Engineer: The target is a transcriptional regulator, or one domain of it: MKAALVIRRRVIFGDRDFAELVVWRVPEPVPPSAHRFKYRLVYIVDGVRVIGFDNERGKGDHRHDGGEETPYHFLGVDRLLDDFVAAVESWRRDHGKD

The starting design is an 81-residue minibinder: DLRNINLEEAREFIRQLREARENGELEEFLAAYGFDDPFDLMDFLFYIWDLFYSSGSIAYYLQFADEFRQAMEDIMEDIWQ

Co-folded model of the target and the binder:
């Protein structure tokens, strides 16, 4: 099985914030994750990642909320996208960025 | 450790990586840098991408973002051949 890029998306919200979404389907799991996706979804404000979801090799599925890193329960790509969008929308609402 | 590079060094790495791929020398290049696992390379490319968005300018980031994305796609396709 070959690696395949399944999500490639960039959202420009304004001149100071944007999101970048990348999801690969991969032929082997990214340890210690059990699923076969490799991903990085980030929301950047003024050059700082304020929301992030990734499964860096060795760390497993996790999310970033500012400087805090917590485990993330991966339930597929559709749920990942929904969770990311919800997190970004919540942050933007809380910080008057709508 | 490669994760201590500055933005200029990151741009040079990407240039050299693309040149190695174009010349058919990708495996030798990656081995010289110690990339034995494709996921470690993917994570490093994401780290380089992060250096560019932390520059504080969306305009600066956008100058290189599509080129970085394309380079990552091309490299990953070659690695999993």
């Amino acid at each position: 099985m070959k690696a395949a890029l399944v999500i490639r998306r960039r959202v420009i919200f304004g001149d100071r914030d944007f999101a970048e979404l990348v999801v690969w389907r991969v032929p082997e799991p990214v340890p210690p994750s059990a699923h076969r996706f490799k991903y990085r979804l980030v929301y950047i404000v003024d050059g700082v990642r304020v929301i992030g979801f990734d499964n860096e090799r060795g760390k497993g599925d996790h999310r970033h909320d500012g400087g805090e890193e917590t485990p993330y329960h991966f339930l597929g790509v559709d749920r990942l996208l929904d969770d990311f969008v919800a997190a970004v929308e919540s942050w933007r609402r809380d910080h008057g960025k709508d | 450790d490669l994760r201590n590079i500055n933005l200029e060094e990151a741009r040079e790495f990407i240039r050299q990586l693309r040149e190695a791929r174009e010349n058919g020398e990708l495996e030798e290049f990656l081995a010289a840098y110690g990339f034995d696992d494709p996921f470690d390379l993917m994570d490093f490319l994401f780290y380089i991408w992060d250096l560019f968005y932390s520059s504080g300018s969306i305009a600066y980031y956008l100058q290189f973002a599509d080129e970085f994305r394309q380079a990552m796609e091309d490299i990953m396709e070659d690695i999993w051949q």

Where do they meet?

Analyst: The binder's third and fourth helices lie across the target's strands, where F18, V22 and W24 sit among charged residues such as R8, R10, E20, K38 and R40. Target loops around D15, P29 and R57 border the site. All structures and outcomes here are computed predictions, not assay measurements.

Engineer: Do Y to V at position 53 and I to E at position 58 make the binder weaker?

Analyst: Yes, it is predicted to be weaker. In helix 3, V53 keeps the tyrosine's contacts with target F18 and I44 but misses R49. In helix 4, E58 gives up packing against target residues 15 to 18 for a salt bridge with R10. Either change could be responsible, and the starting design remains the template.

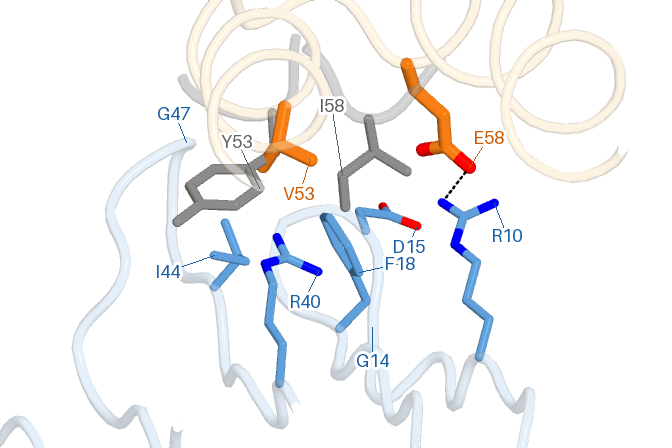
Y to V at position 53 and I to E at position 58 near target R10, F18 and I44, with old side chains gray, new ones orange and target residues blue. The close-ups each come from a single predicted structure, whose polar contacts are dashed; the text follows the consensus of the predictions, so the two can differ.

Engineer: Do F to Q at position 46 and D to L at position 66 make it stickier?

Analyst: No, far less sticky in the prediction. The template's F46 rests against target V22 and R40, and its D66 pairs with target R10. The variant removes both an aromatic ring and a complementary charge, but its placement is too uncertain to describe new contacts.

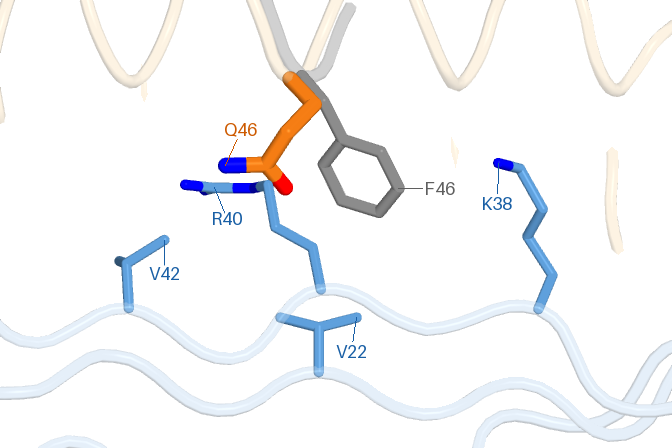
F to Q at position 46, with the variant laid onto the template's pose beside target V22, K38 and R40.

Engineer: Would D to W at position 43 with E to Y at position 73 count as affinity-maturing?

Analyst: No, predicted affinity erodes sharply. Binder D43 pairs with target K38 and hydrogen-bonds to the R57 backbone, whereas W43 only grazes R57. Y73 still lies against target L5 and W24 but loses the salt bridge to R8. The binder shifts and further ion pairs break, suggesting that at least one of these acids helps position it.

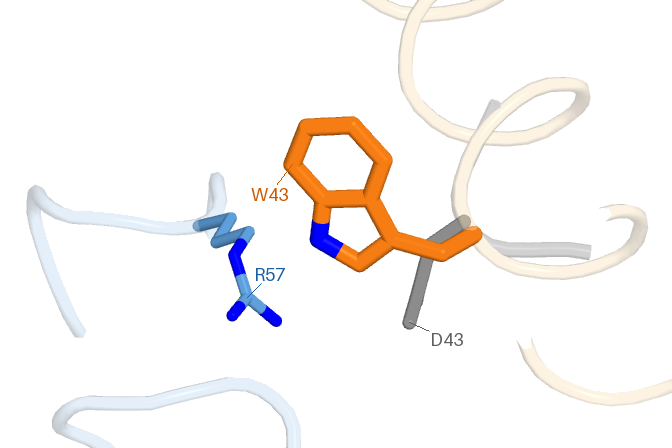
D to W at position 43 near target R57, with the old binder laid onto the new pose.

Engineer: Is R to W at position 69 bad news for binding?

Analyst: No, good news: predicted binding rises. Binder R69 in helix 4 puts a positive charge beside target R8. Tryptophan keeps that contact, spreads onto target E20 and V22, and hydrogen-bonds to E20. Relieving repulsion while covering more surface probably explains the gain. This variant becomes the template.

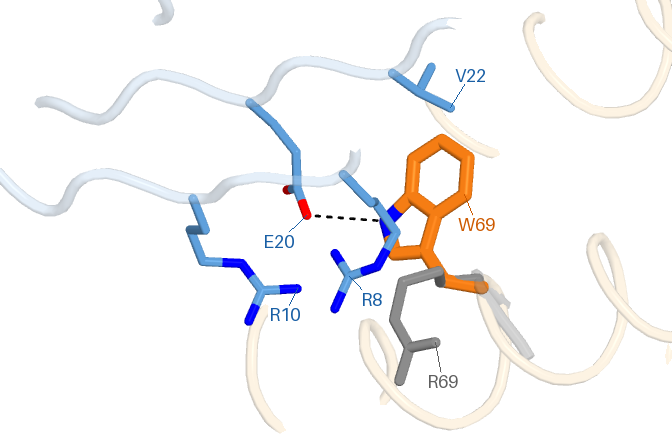
R to W at position 69 among target R8, R10, E20 and V22.

Engineer: Is the binder weaker with D to E at position 37 and M to L at position 72?

Analyst: Yes, much weaker, as modelled. In the binder's loop, E37 still touches target R57 but loses the salt bridge. Position 72 only brushes target W24 with either residue. These small differences don't explain so large a drop.

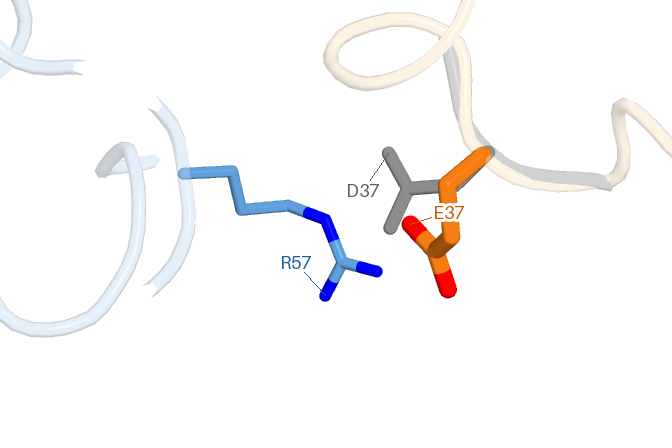
D to E at position 37 beside target R57.

Engineer: Is it stickier with F to M at position 39 and D to A at position 43?

Analyst: No, it is expected to be less sticky. Binder F39 in helix 3 nestles against the target's V26 to P31 loop, K38 and R57, while methionine reaches only V30 and R57. A43 loses the K38 salt bridge and has no lasting contact. Both losses may contribute.

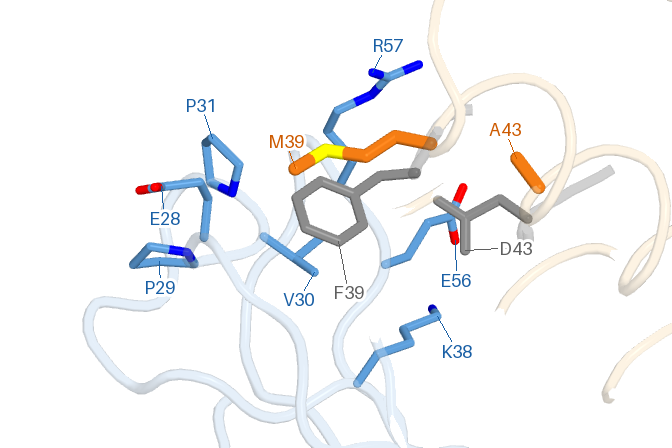
F to M at position 39 and D to A at position 43 near target P29, V30, K38 and R57.

Engineer: Does D to H at position 37 mature affinity?

Analyst: No, computed affinity stays about flat, so the template keeps D37. Histidine gives up the salt bridge to target R57 but still leans on it, and adds a hydrogen bond to target E28. That ion pair appears replaceable.

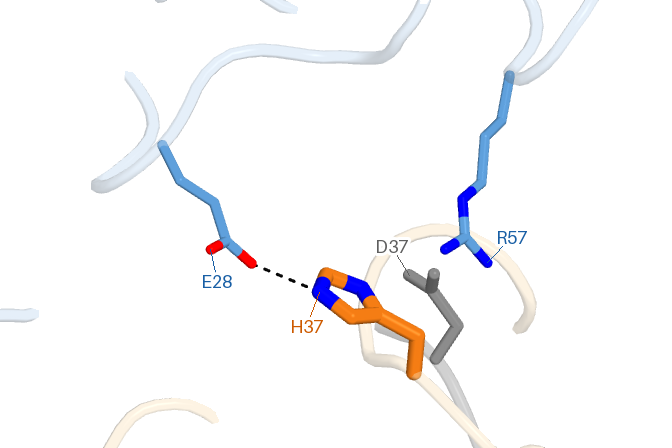
D to H at position 37 with target E28 and R57.

Engineer: Is M to I at position 76 bad news?

Analyst: No, the prediction is roughly neutral, and M76 stays. Both side chains sit against target W24 from helix 4, so either nonpolar shape seems to serve.

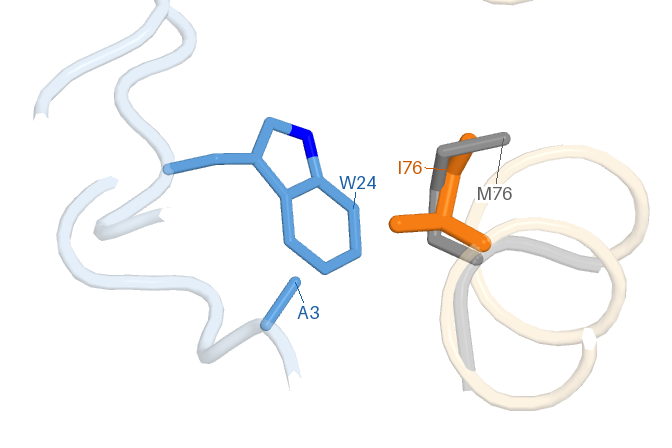
M to I at position 76 near target A3 and W24.

Engineer: Does Y to R at position 53 weaken the binder?

Analyst: Yes, predicted binding is far weaker. Arginine keeps the contact with target I44 and hydrogen-bonds to the G47 backbone, but leaves F18 and brings its charge close to target R40. That repulsion is a likely cause.

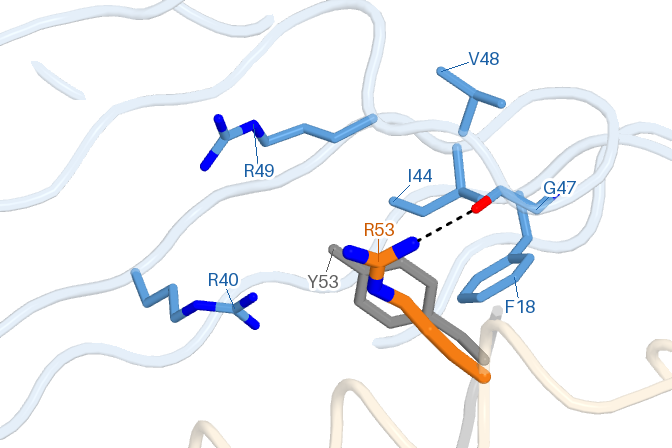
Y to R at position 53 near target F18, R40, I44 and G47.

Engineer: Do F to N at position 39 and Q to I at position 81 add stickiness?

Analyst: No, the modelled binder is much less sticky. Small, polar N39 only skims target P27, abandoning the ring's broad contact with that loop. At the binder's tip, I81 loses the glutamine's contact with target K2. Position 39 gives up more surface, though its share of the drop is uncertain.

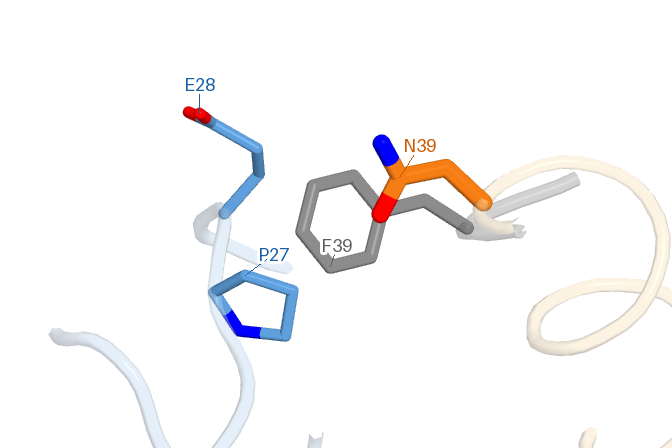
F to N at position 39 near target P27 and E28, with the old binder laid onto the new pose.

Engineer: Would D to Q at position 40 with L to W at position 62 be affinity-maturing?

Analyst: No, expected affinity erodes. Neutral Q40 touches target R57 without the aspartate's salt bridge. W62 adds target I12 and F18 to the leucine's contact with R10. The lost ion pair may outweigh that extra surface, or the bulky ring may fit poorly.

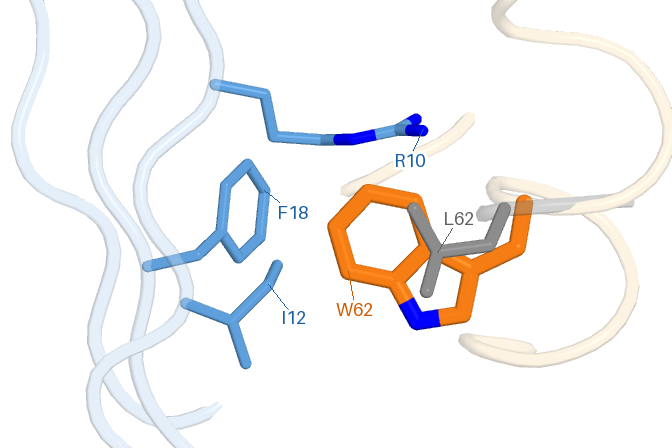
L to W at position 62 beside target R10, I12 and F18.

Engineer: Is A to R at position 65 bad news for binding?

Analyst: Yes, predicted binding suffers badly. The alanine in helix 4 hardly reaches target R10. Arginine forms a salt bridge with target E20 but sits near both R8 and R10, and binder W69 stops packing against E20. Repulsion and crowding probably cost more than the new pair returns.

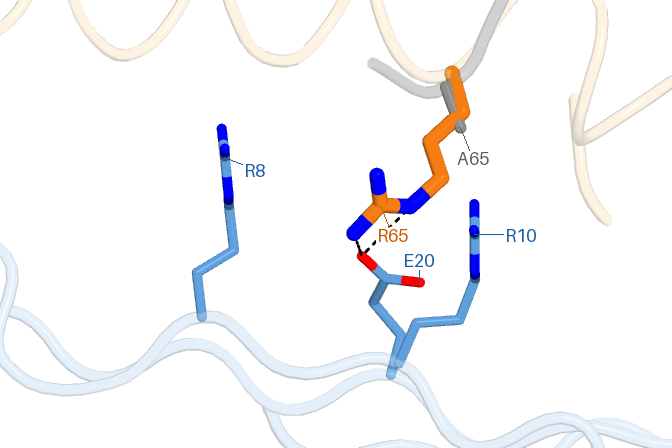
A to R at position 65 among target R8, R10 and E20.

Engineer: Does W to E at position 69 make a weaker binder?

Analyst: Yes, weaker by prediction. Glutamate keeps the contact with target R8 and pairs with R10, but loses V22 and replaces the hydrogen bond to target E20 with a nearby like charge. This patch of mixed charge seems to prefer the neutral ring.

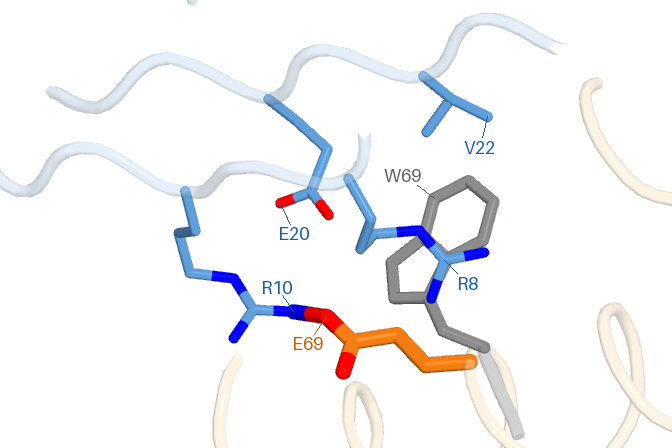
W to E at position 69 with target R8, R10, E20 and V22.

Engineer: Do W to A at position 49 and I to Q at position 58 make it stickier?

Analyst: Yes, it is predicted to be stickier. In helix 3, A49 gives up the tryptophan's packing against target E20, R40 and V42. Q58 stays against target R16 and F18 and hydrogen-bonds to the backbone of G14 and D17, which isoleucine's side chain cannot do. Those bonds plausibly help, though the two effects aren't separated. Both changes enter the template.

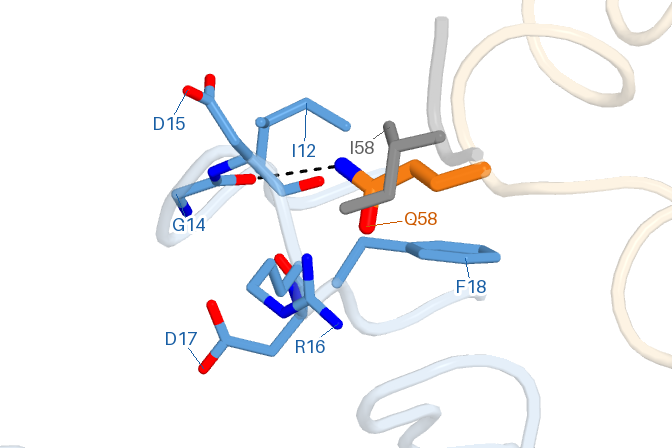
I to Q at position 58 beside target G14, R16, D17 and F18.

Engineer: Do Q to L at position 58 and W to Q at position 69 mature affinity?

Analyst: No, computed affinity falls steeply. L58 touches target D15 and F18 without the backbone hydrogen bonds. Q69 retains only target R8, losing E20, V22 and R40. Both positions lose contacts, so the cost may be shared.

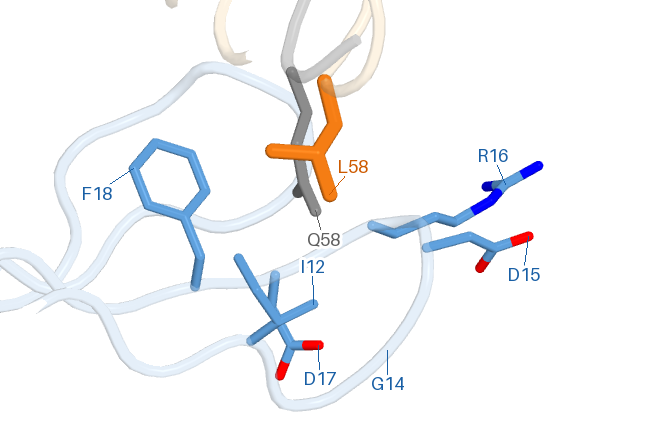
Q to L at position 58 near target G14, D15, D17 and F18.

Engineer: Is Q to Y at position 58 bad news?

Analyst: Yes, modelled binding suffers. Tyrosine lies against target I12 and F18 but makes neither backbone hydrogen bond. As a lone change, it supports the idea that glutamine's amide suits this turn better than added bulk does.

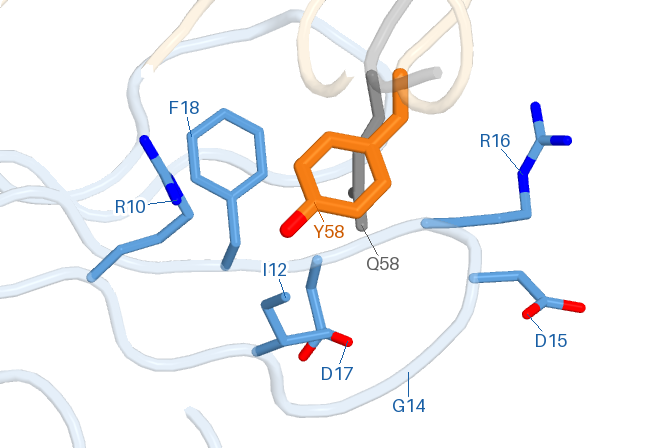
Q to Y at position 58 near target I12, G14, D17 and F18.

Engineer: Is the binder weaker with Q to N at position 58 and M to L at position 76?

Analyst: Yes, it is expected to be far weaker. The shorter N58 bonds to the backbone of target D15 and R16 instead of G14 and D17, while L76 still meets target W24. The amide's reach may matter, but the leucine could contribute too, and the contacts leave the size of the drop unexplained.

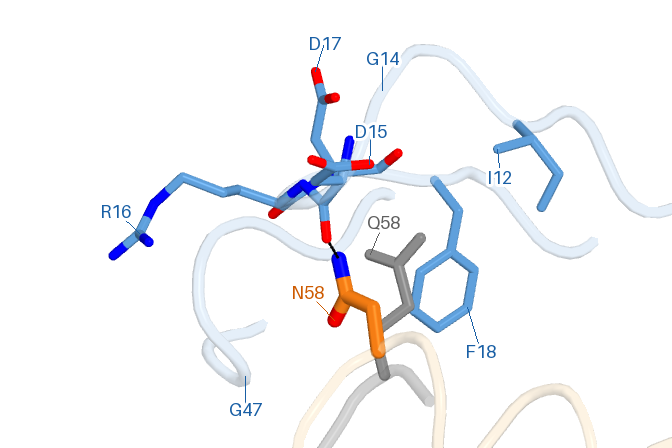
Q to N at position 58 beside target G14, D15, R16 and D17.

Engineer: Do Y to A at position 53 and E to R at position 77 make it stickier?

Analyst: Yes, stickier in the prediction. A53 only brushes target F18, I44 and G47, and loses the tyrosine's hydrogen bond to R40. In helix 4, R77 lies against target W24, where glutamate has no stable contact. Binder W69, Q70 and E73 also gain polar contacts with target R8. The gain may come from this helix, but neither change is tested alone. Both join the template.

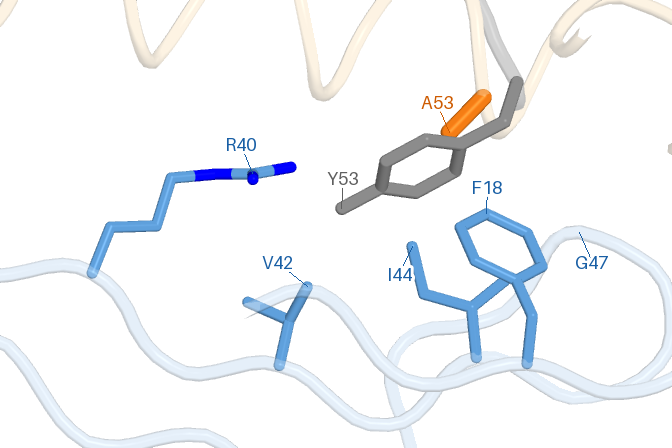
Y to A at position 53 near target F18, R40, I44 and G47.

Engineer: On this template, would W to E at position 69 be affinity-maturing?

Analyst: No, predicted affinity erodes severely. Glutamate again pairs with target R10 and sits near the like charge of E20. It loses the ring's packing against E20, V22 and R40, and the hydrogen bonds from binder positions 69 and 70 to target R8 disappear. One salt bridge apparently cannot replace that network.

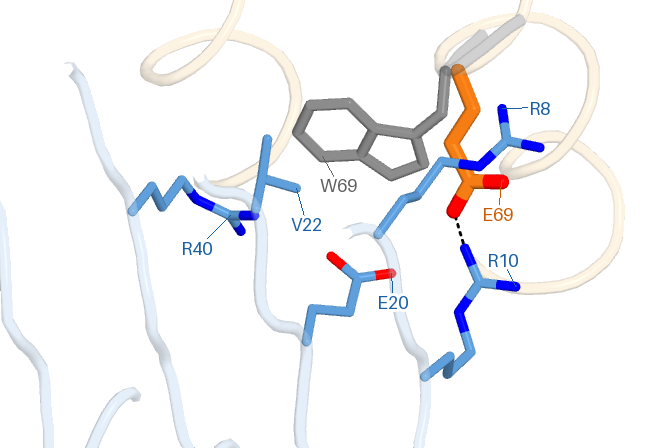
W to E at position 69 among target R8, R10, E20, V22 and R40.

Engineer: Which design is best overall?

Analyst: The current template, with A49, A53, Q58, W69 and R77, has a confidently modelled interface and is predicted to bind far better than the starting design: DLRNINLEEAREFIRQLREARENGELEEFLAAYGFDDPFDLMDFLFYIADLFASSGSQAYYLQFADEFWQAMEDIMRDIWQ

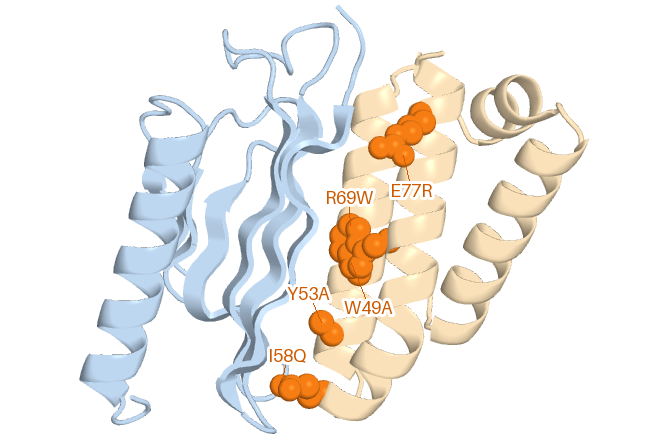
The final complex, with the target pale blue, the binder pale orange and side chains that differ from the start as orange spheres.

Engineer: What does this target want from a binder?

Analyst: The predictions most clearly favor tryptophan at binder position 69, spanning target R8, E20 and V22, and glutamine at 58, bonding to the backbone of target G14 and D17.

Less directly, since the evidence comes from paired changes, they favor aromatic rings at binder positions 39 and 46, against the target's proline-rich loop and V22, and acids at 40, 43, 66 and 73, facing target R57, K38, R10 and R8. Target W24 accepts methionine or isoleucine at binder position 76, with R77 alongside. Binder positions 49 and 53 can be alanine, at least with their accompanying changes.

The predictions disfavor arginine at binder positions 53, 65 and 69, close to the target's own arginines, and glutamate at 69, where the new salt bridge comes at the expense of broad packing.